Substitutions in a nanobody directed at a Bacillales HEPN domain protein

The surface covered by the binder was a largely helical face of a HEPN domain-containing protein from Bacillales, where charged side chains lay among aromatic and aliphatic ones beside a short loop. The binder was a nanobody (VHH) of 119 residues. Binding was never measured, and all structures and outcomes described here were computed.

Target sequence: MSTDDEIRWRQIFDNYEKAFQELKKHKDTAFDSNLQKAGYIHYFEVALEFAERVMYAYLDAKGHSADTPRKAVKELSKLGIIQNPQTWFKAQNRRKLPLYIHKNDKLFDELIIDIDGTYLPELELFWETLNQVK

Starting nanobody sequence: EVQLVESGGGLVQAGGSLRLSCAASGFTFSDFPMYWYRQAPGKQRVVVASIMRSGITLYSNSVKGRFTISRDNAKNTVYLQMNSLKPEDTAVYYCAREKSLFSTKIGHWGQGTQVTVSS

Predicted complex (target, then binder):
């Protein structure tokens, strides 16, 4: 692996870390409005986007490739970087359009429960694991 | 064939402003994050700003609050608005694109445009 590739995935990881920490600040918040709920879900979508970019950058640095987000998760699971690939598949499937319309309070509440209880812990494990190998 | 063509560079007094443009062709522009790098004399190329396909912008600490990256997907153009310019901003500025949708390596560079900031 090249020095440039190692620098690149660590730069992308720094962006993921910022997005993850911003999402984590709001974990377990009792939101008062659909606007606040949509904002939290947006933070989750941003963190997921940066996580996927880290996956591609890490795989590139280690001489692997993936041509979809799902394949990236599978490859990182094989490498021992992702412990719970099914959690990532569920998170990726929950990236629904259009969340900004605010049509359904139950949908927002269900997603927030899953983010707090399931997806955010997996995002944190990913962050911890990459910190150990950077 | 991917092409990136920068324009808008020039000589400017310290404290002044310039707006750089990068015209892109040969790919689906809206699908890619876009980057501005710069290279000062005798230094390596470093990223100064990036804009994700989602619209999220990221800046180096040295330009944060002074530079603004933006994109116009209808015109296949990315911009860098540079305000409060300092002599240390003197560099060749490069527009850049990643190698592919599934790689974060830079694989395409423009020719660069010179920005010179006089004191």

Residues were numbered sequentially along each chain, without an antibody numbering scheme. Each step was built on, and compared with, the best design so far, termed the reference. The first reference was the starting nanobody, which could not be placed reliably on the target.

Step 1. With the reference as the baseline, F102Y/I106T was predicted to leave affinity about the same. These CDR3 substitutions added a hydroxyl to an aromatic ring and exchanged a hydrophobic side chain for a smaller, polar one. Neither design had a dependable pose from which to read contacts, and the starting nanobody remained the reference.

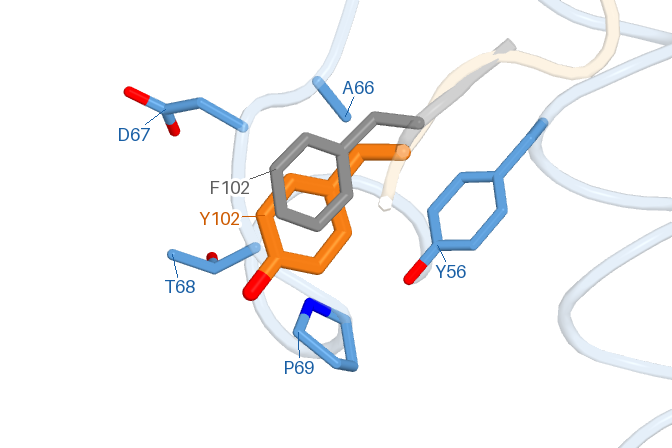
Close-up of F102Y, with the old side chain in gray, the new one in orange, and target Tyr56 and Ala66 to Pro69 in blue. Dashes in these pictures mark polar contacts in a single prediction; the text goes by what most predictions agree on, which may be fewer bonds.

Step 2. The prediction marked L101P as probably a better binder. The surroundings of Leu101 in CDR3 had been uncertain, whereas Pro101 could be placed, just grazing target Tyr56. So light a contact hardly explained the gain; proline restricts the backbone and may have held the loop in a suitable shape. This variant became the reference.

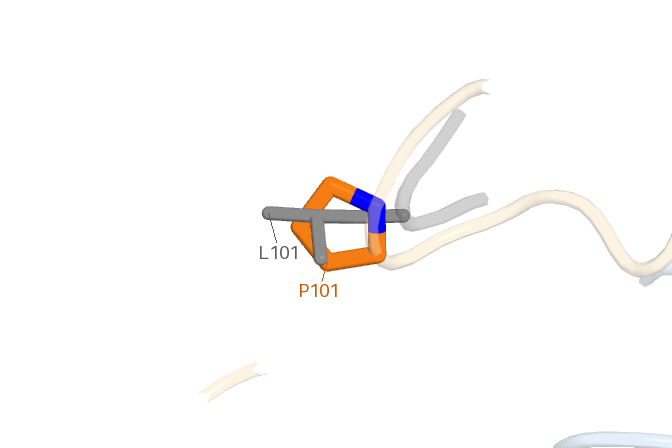
Close-up of L101P, with no target residue near enough to be drawn.

Step 3. In our computational screen, M52F/R53T was predicted to weaken binding. In CDR2, Met52 had rested against target Phe50 and Arg53, while the binder's own Arg53 had brushed target Glu49. The variant could not be positioned reliably and was discarded. A rigid ring may have fitted poorly where flexible methionine had lain, but neither substitution was tested alone.

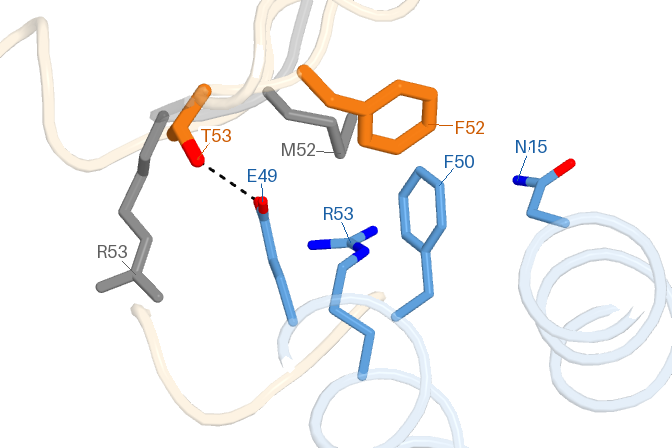
Close-up of M52F/R53T with target Asn15, Glu49, Phe50 and Arg53.

Step 4. Relative to the reference, Y35K/F102M kept predicted affinity near baseline. Tyr35 in CDR1 had hydrogen-bonded to target Arg8 and Arg53, whereas Lys35 set a like charge beside the latter. Binder Met102 retained the contacts of Phe102 with target Tyr56, Asp67, Thr68 and Pro69, and added Ala66. Elsewhere, binder Arg53 gained a backbone hydrogen bond to target Glu49, and target Arg8 lost its salt bridge to binder Glu98 while meeting the similarly charged binder Lys105. Gains and losses may have cancelled, and the reference was retained.

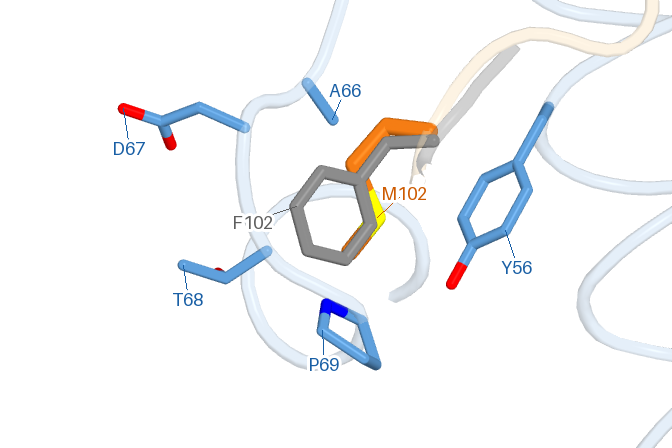
Close-up of F102M with target Tyr56 and Ala66 to Pro69.

Step 5. E98D was computed to give a far better binder. Glu98 in CDR3 had formed salt bridges with target Arg8 and Arg53. The shorter Asp98 paired only with target Arg53, and binder Tyr35 also lost its hydrogen bond to target Arg8. These losses did not explain the improvement, although aspartate may have presented its charge to target Arg53 with better geometry. E98D was carried forward.

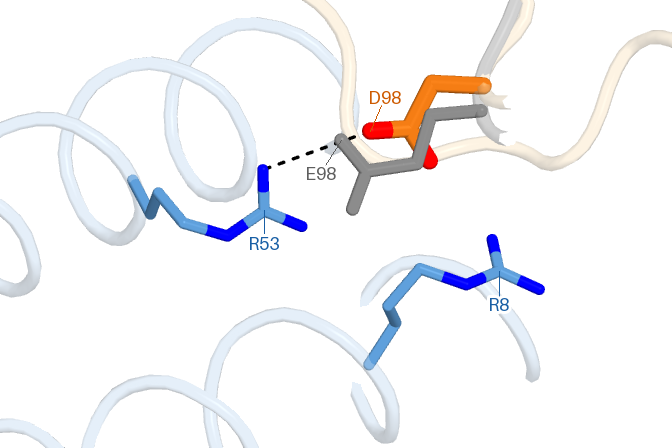
Close-up of E98D with target Arg8 and Arg53.

Step 6. In the screen, F102M was predicted to weaken binding greatly. Binder Phe102 had lain against target Tyr56 and the loop from Asp67 to Pro69, but with methionine no reliable pose emerged, and the variant was dropped. A flat ring may have suited this patch better. Any such preference seemed to depend on context, since Met102 had been tolerated alongside Lys35 and Glu98 in step 4.

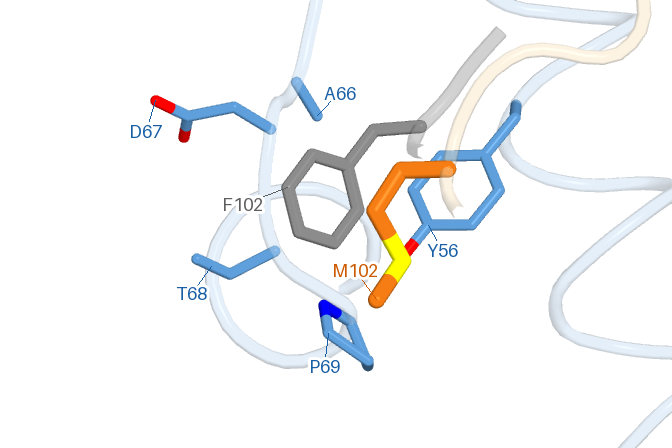
Close-up of F102M beside target Tyr56 and Ala66 to Pro69.

Step 7. Against the reference, P33T/F102Y raised predicted affinity. In CDR1, Thr33 preserved the packing of Pro33 against target Arg53 and added a hydrogen bond to it, which a proline side chain cannot form. Binder Tyr102 covered the same target residues as Phe102. The gain could not be assigned to either substitution, and both entered the reference.

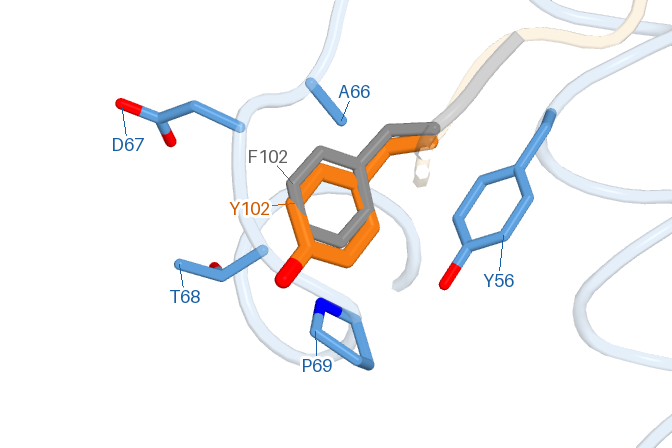
Close-up of F102Y with target Tyr56 and Ala66 to Pro69.

Step 8. The prediction marked T104W as probably a far worse binder. Thr104 in CDR3 had nestled against target Arg8, Ile12 and Ala57, with backbone hydrogen bonds to target Arg8 and Asp60. Tryptophan was presumably too bulky for this space on the helices. The variant lacked a well-defined pose and was not kept.

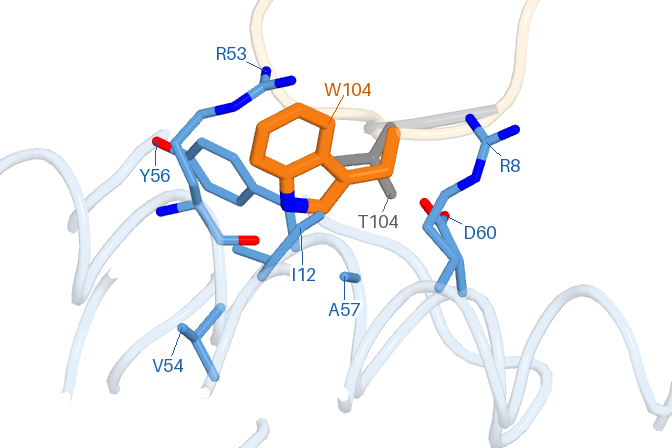
Close-up of T104W laid onto the reference pose, with target residues including Arg8, Ile12, Ala57 and Asp60.

Step 9. In our screen, Y102E/T104H was predicted to weaken binding severely. Binder Tyr102 had covered target Tyr56 and the adjacent loop, and binder Thr104 had sat close against the helices; the variant could not be placed with confidence. Loss of a ring at 102, added bulk at 104, or both could have been responsible. The reference stood.

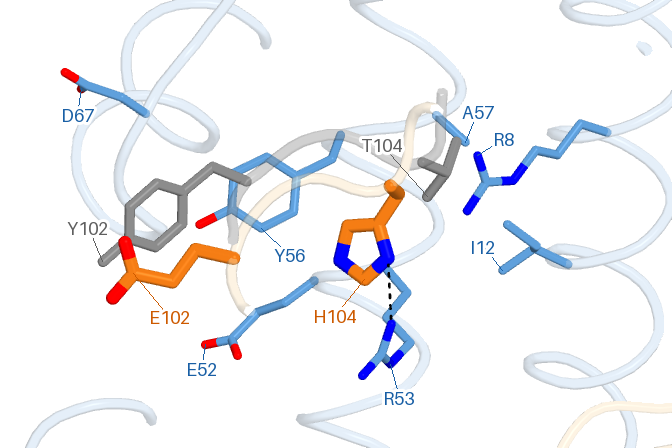
Close-up of Y102E/T104H with target residues including Arg8, Ile12, Tyr56 and Asp67.

Step 10. With the reference as the baseline, Y102H sharply lowered predicted affinity. Binder His102 still met target Tyr56, Asp67, Thr68 and Pro69, and even added hydrogen bonds to Tyr56 and the Asp67 backbone. The contacts therefore did not account for the loss. Possibly the smaller, more polar ring packed less well and cost more to remove from water than those bonds repaid. Tyr102 was retained.

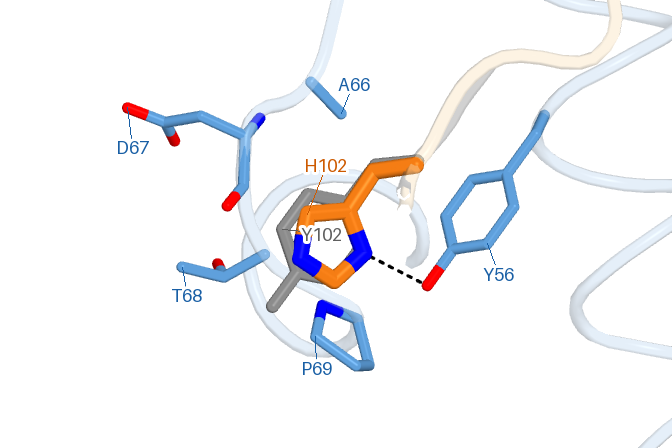
Close-up of Y102H with target Tyr56 and Ala66 to Pro69.

Step 11. T33I/L58F was computed to give a much poorer binder. Isoleucine removed the hydroxyl of binder Thr33, a residue that had hydrogen-bonded to target Arg53. Phenylalanine enlarged Leu58 in CDR2, which had leaned on target Asn15 and Phe50. Without a trustworthy pose, a lost bond could not be distinguished from crowding, and both substitutions were set aside.

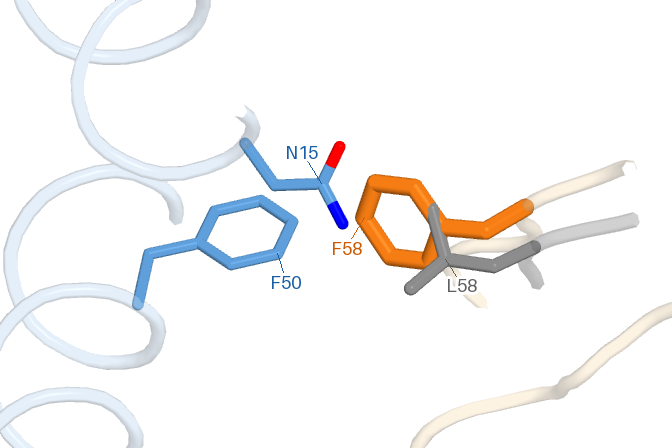
Close-up of L58F with target Asn15 and Phe50.

Step 12. In the screen, S103N/T104Q was predicted to weaken binding greatly. Binder Ser103 had hydrogen-bonded to target Asp60, as had binder Thr104 through the backbone. The replacements were also polar, but longer, and may have kept CDR3 from approaching the helices. The variant had no dependable placement and was dropped.

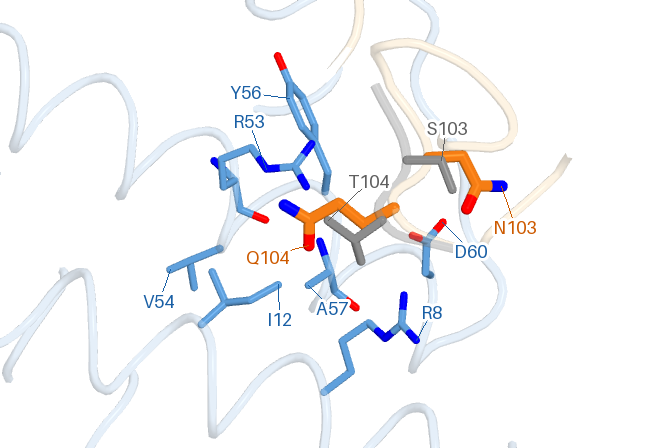
Close-up of S103N/T104Q laid onto the reference pose, with target residues including Arg8, Ile12, Ala57 and Asp60.

Step 13. Compared with the reference, Y102R lowered predicted affinity by a wide margin. The binder ring that had rested on target Tyr56 and the neighboring loop gave way to a flexible, positively charged chain, and the pose became uncertain. The nearby target Asp67 apparently offered too little compensation. The reference was unchanged.

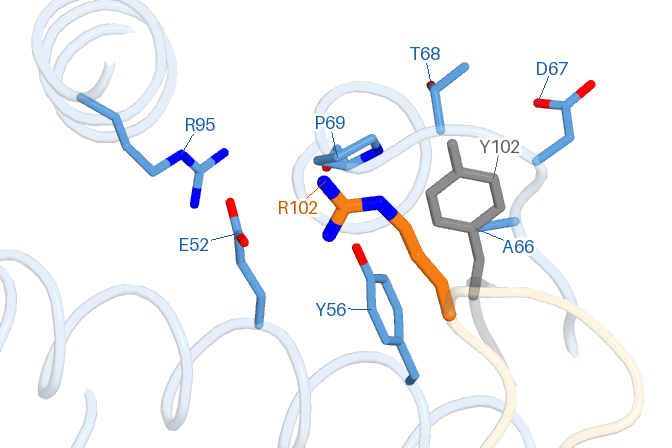
Close-up of Y102R laid onto the reference pose, with target Glu52, Tyr56, Ala66 to Pro69 and Arg95.

Step 14. The prediction marked S54T/S103R as probably a far worse binder. Ser54 in CDR2 had hydrogen-bonded to target Glu49, and Ser103 in CDR3 to target Asp60. Threonine retained a hydroxyl and arginine could in principle have paired with the aspartate, yet no convincing pose resulted. Added bulk at either site was a possible cause, and both serines were kept.

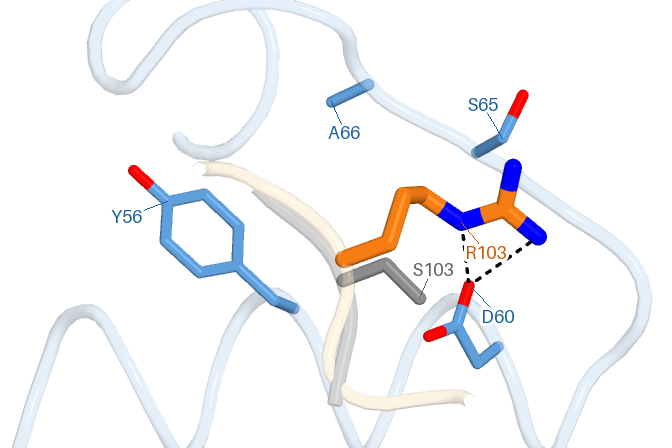
Close-up of S103R with target Tyr56, Asp60, Ser65 and Ala66.

Step 15. In our screen, L58Q/P101W was predicted to weaken binding severely. Binder Leu58 had contacted target Asn15 and Phe50, while binder Pro101 had only skimmed target Arg53 and Tyr56. The variant could not be located reliably and was discarded. Glutamine may have been too polar for the phenylalanine surface, or CDR3 may have needed the restraint of proline.

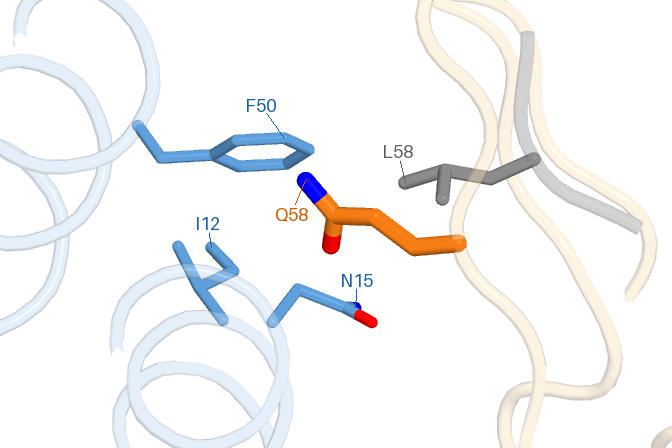
Close-up of L58Q with target Ile12, Asn15 and Phe50.

Step 16. Relative to the reference, Y102E greatly lowered predicted affinity. Binder Glu102 still reached target Tyr56, Asp67 and Thr68, but lost the tyrosine's contact with Pro69. A carboxylate probably replaced the ring poorly, especially near an acidic residue. This substitution, which had been part of step 9, was thus damaging on its own and was not adopted.

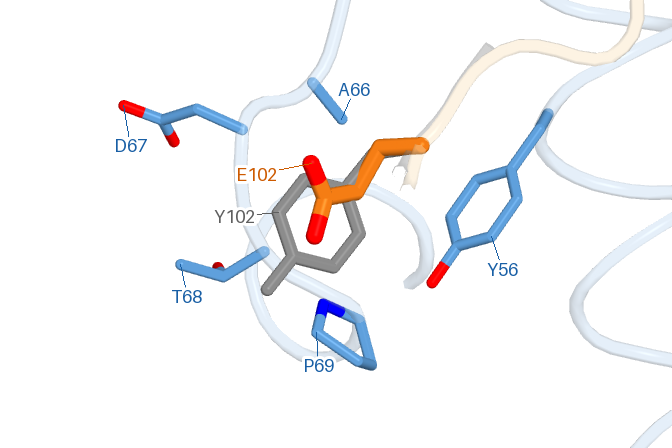
Close-up of Y102E with target Tyr56 and Ala66 to Pro69.

Step 17. T33P/I56F was computed to give a better binder. In CDR2, Phe56 lay on target Val46 and Phe50 as Ile56 had, perhaps covering them more fully. The restored binder Pro33 only grazed target Arg53, without the threonine's hydrogen bond. Binder Arg53 and Ser54 gained backbone hydrogen bonds to target Glu49, and binder Thr104 came to rest against target Arg53 as binder Met52 left it. The hydrogen bonds from binder Ser103 to target Asp60 and from the Thr104 backbone to target Arg8 disappeared. Neither substitution could be credited alone, and both were carried forward.

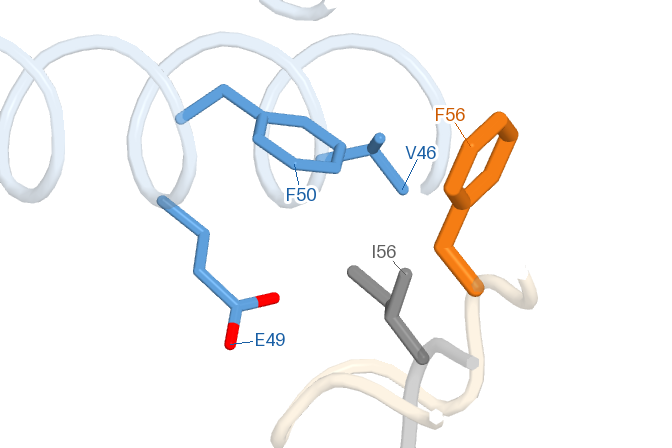
Close-up of I56F with target Val46, Glu49 and Phe50.

Step 18. In our computational screen, F56W/D98K was predicted to weaken binding greatly. Lysine reversed the charge of binder Asp98, which had formed a salt bridge with target Arg53, and tryptophan enlarged the ring that had lain on target Val46 and Phe50. No reliable pose remained. Repulsion was a plausible cause, although crowding could not be excluded, and the reference was retained.

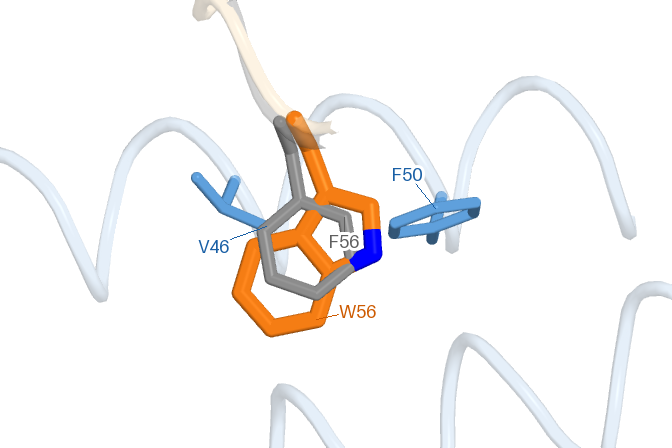
Close-up of F56W with target Val46 and Phe50.

The best design overall came from step 17. It differed from the start by I56F/E98D/L101P/F102Y, had a confidently modelled interface, and was predicted to bind far better.

Final nanobody sequence: EVQLVESGGGLVQAGGSLRLSCAASGFTFSDFPMYWYRQAPGKQRVVVASIMRSGFTLYSNSVKGRFTISRDNAKNTVYLQMNSLKPEDTAVYYCARDKSPYSTKIGHWGQGTQVTVSS

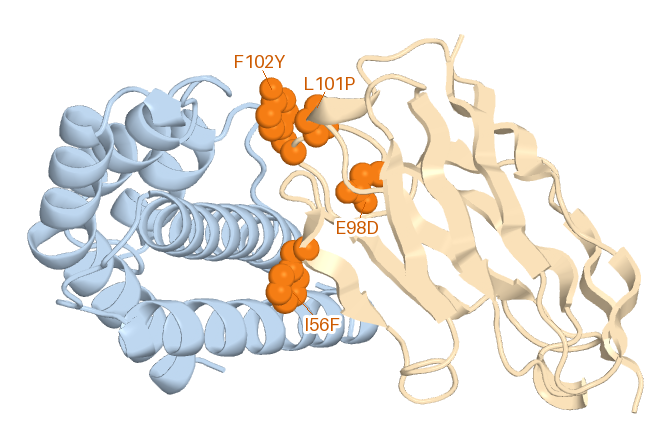
The whole final complex, with the target in pale blue, the binder in pale orange, and side chains that differ from the start as orange spheres.

Taken together, the predictions favored a binder that met target Arg53 with a short acidic side chain at position 98, accompanied by a hydrogen bond from binder Tyr35. They favored hydrophobic CDR2 residues (Met52, Phe56 and Leu58) around target Phe50, with binder Arg53 and Ser54 hydrogen-bonding to target Glu49. In CDR3 they favored proline at 101, tyrosine or phenylalanine at 102 against target Tyr56 and the Asp67 to Pro69 loop, and small hydroxyl-bearing residues at 103 and 104, the latter against target Ile12 and Arg53. Binder Lys105 formed salt bridges with target Asp5 and Asp60 despite lying close to target Arg8, but was never varied.

Once Asp98 was present, the predictions disfavored methionine, histidine, arginine and glutamate at binder position 102, and tryptophan at 104. Other enlargements at 103 or 104, replacement of Leu58 and a positive charge at 98 also fared poorly, although only paired substitutions supported these cautions. Overall, side chains of suitable size and shape appeared to be favored over those that merely added polar contacts.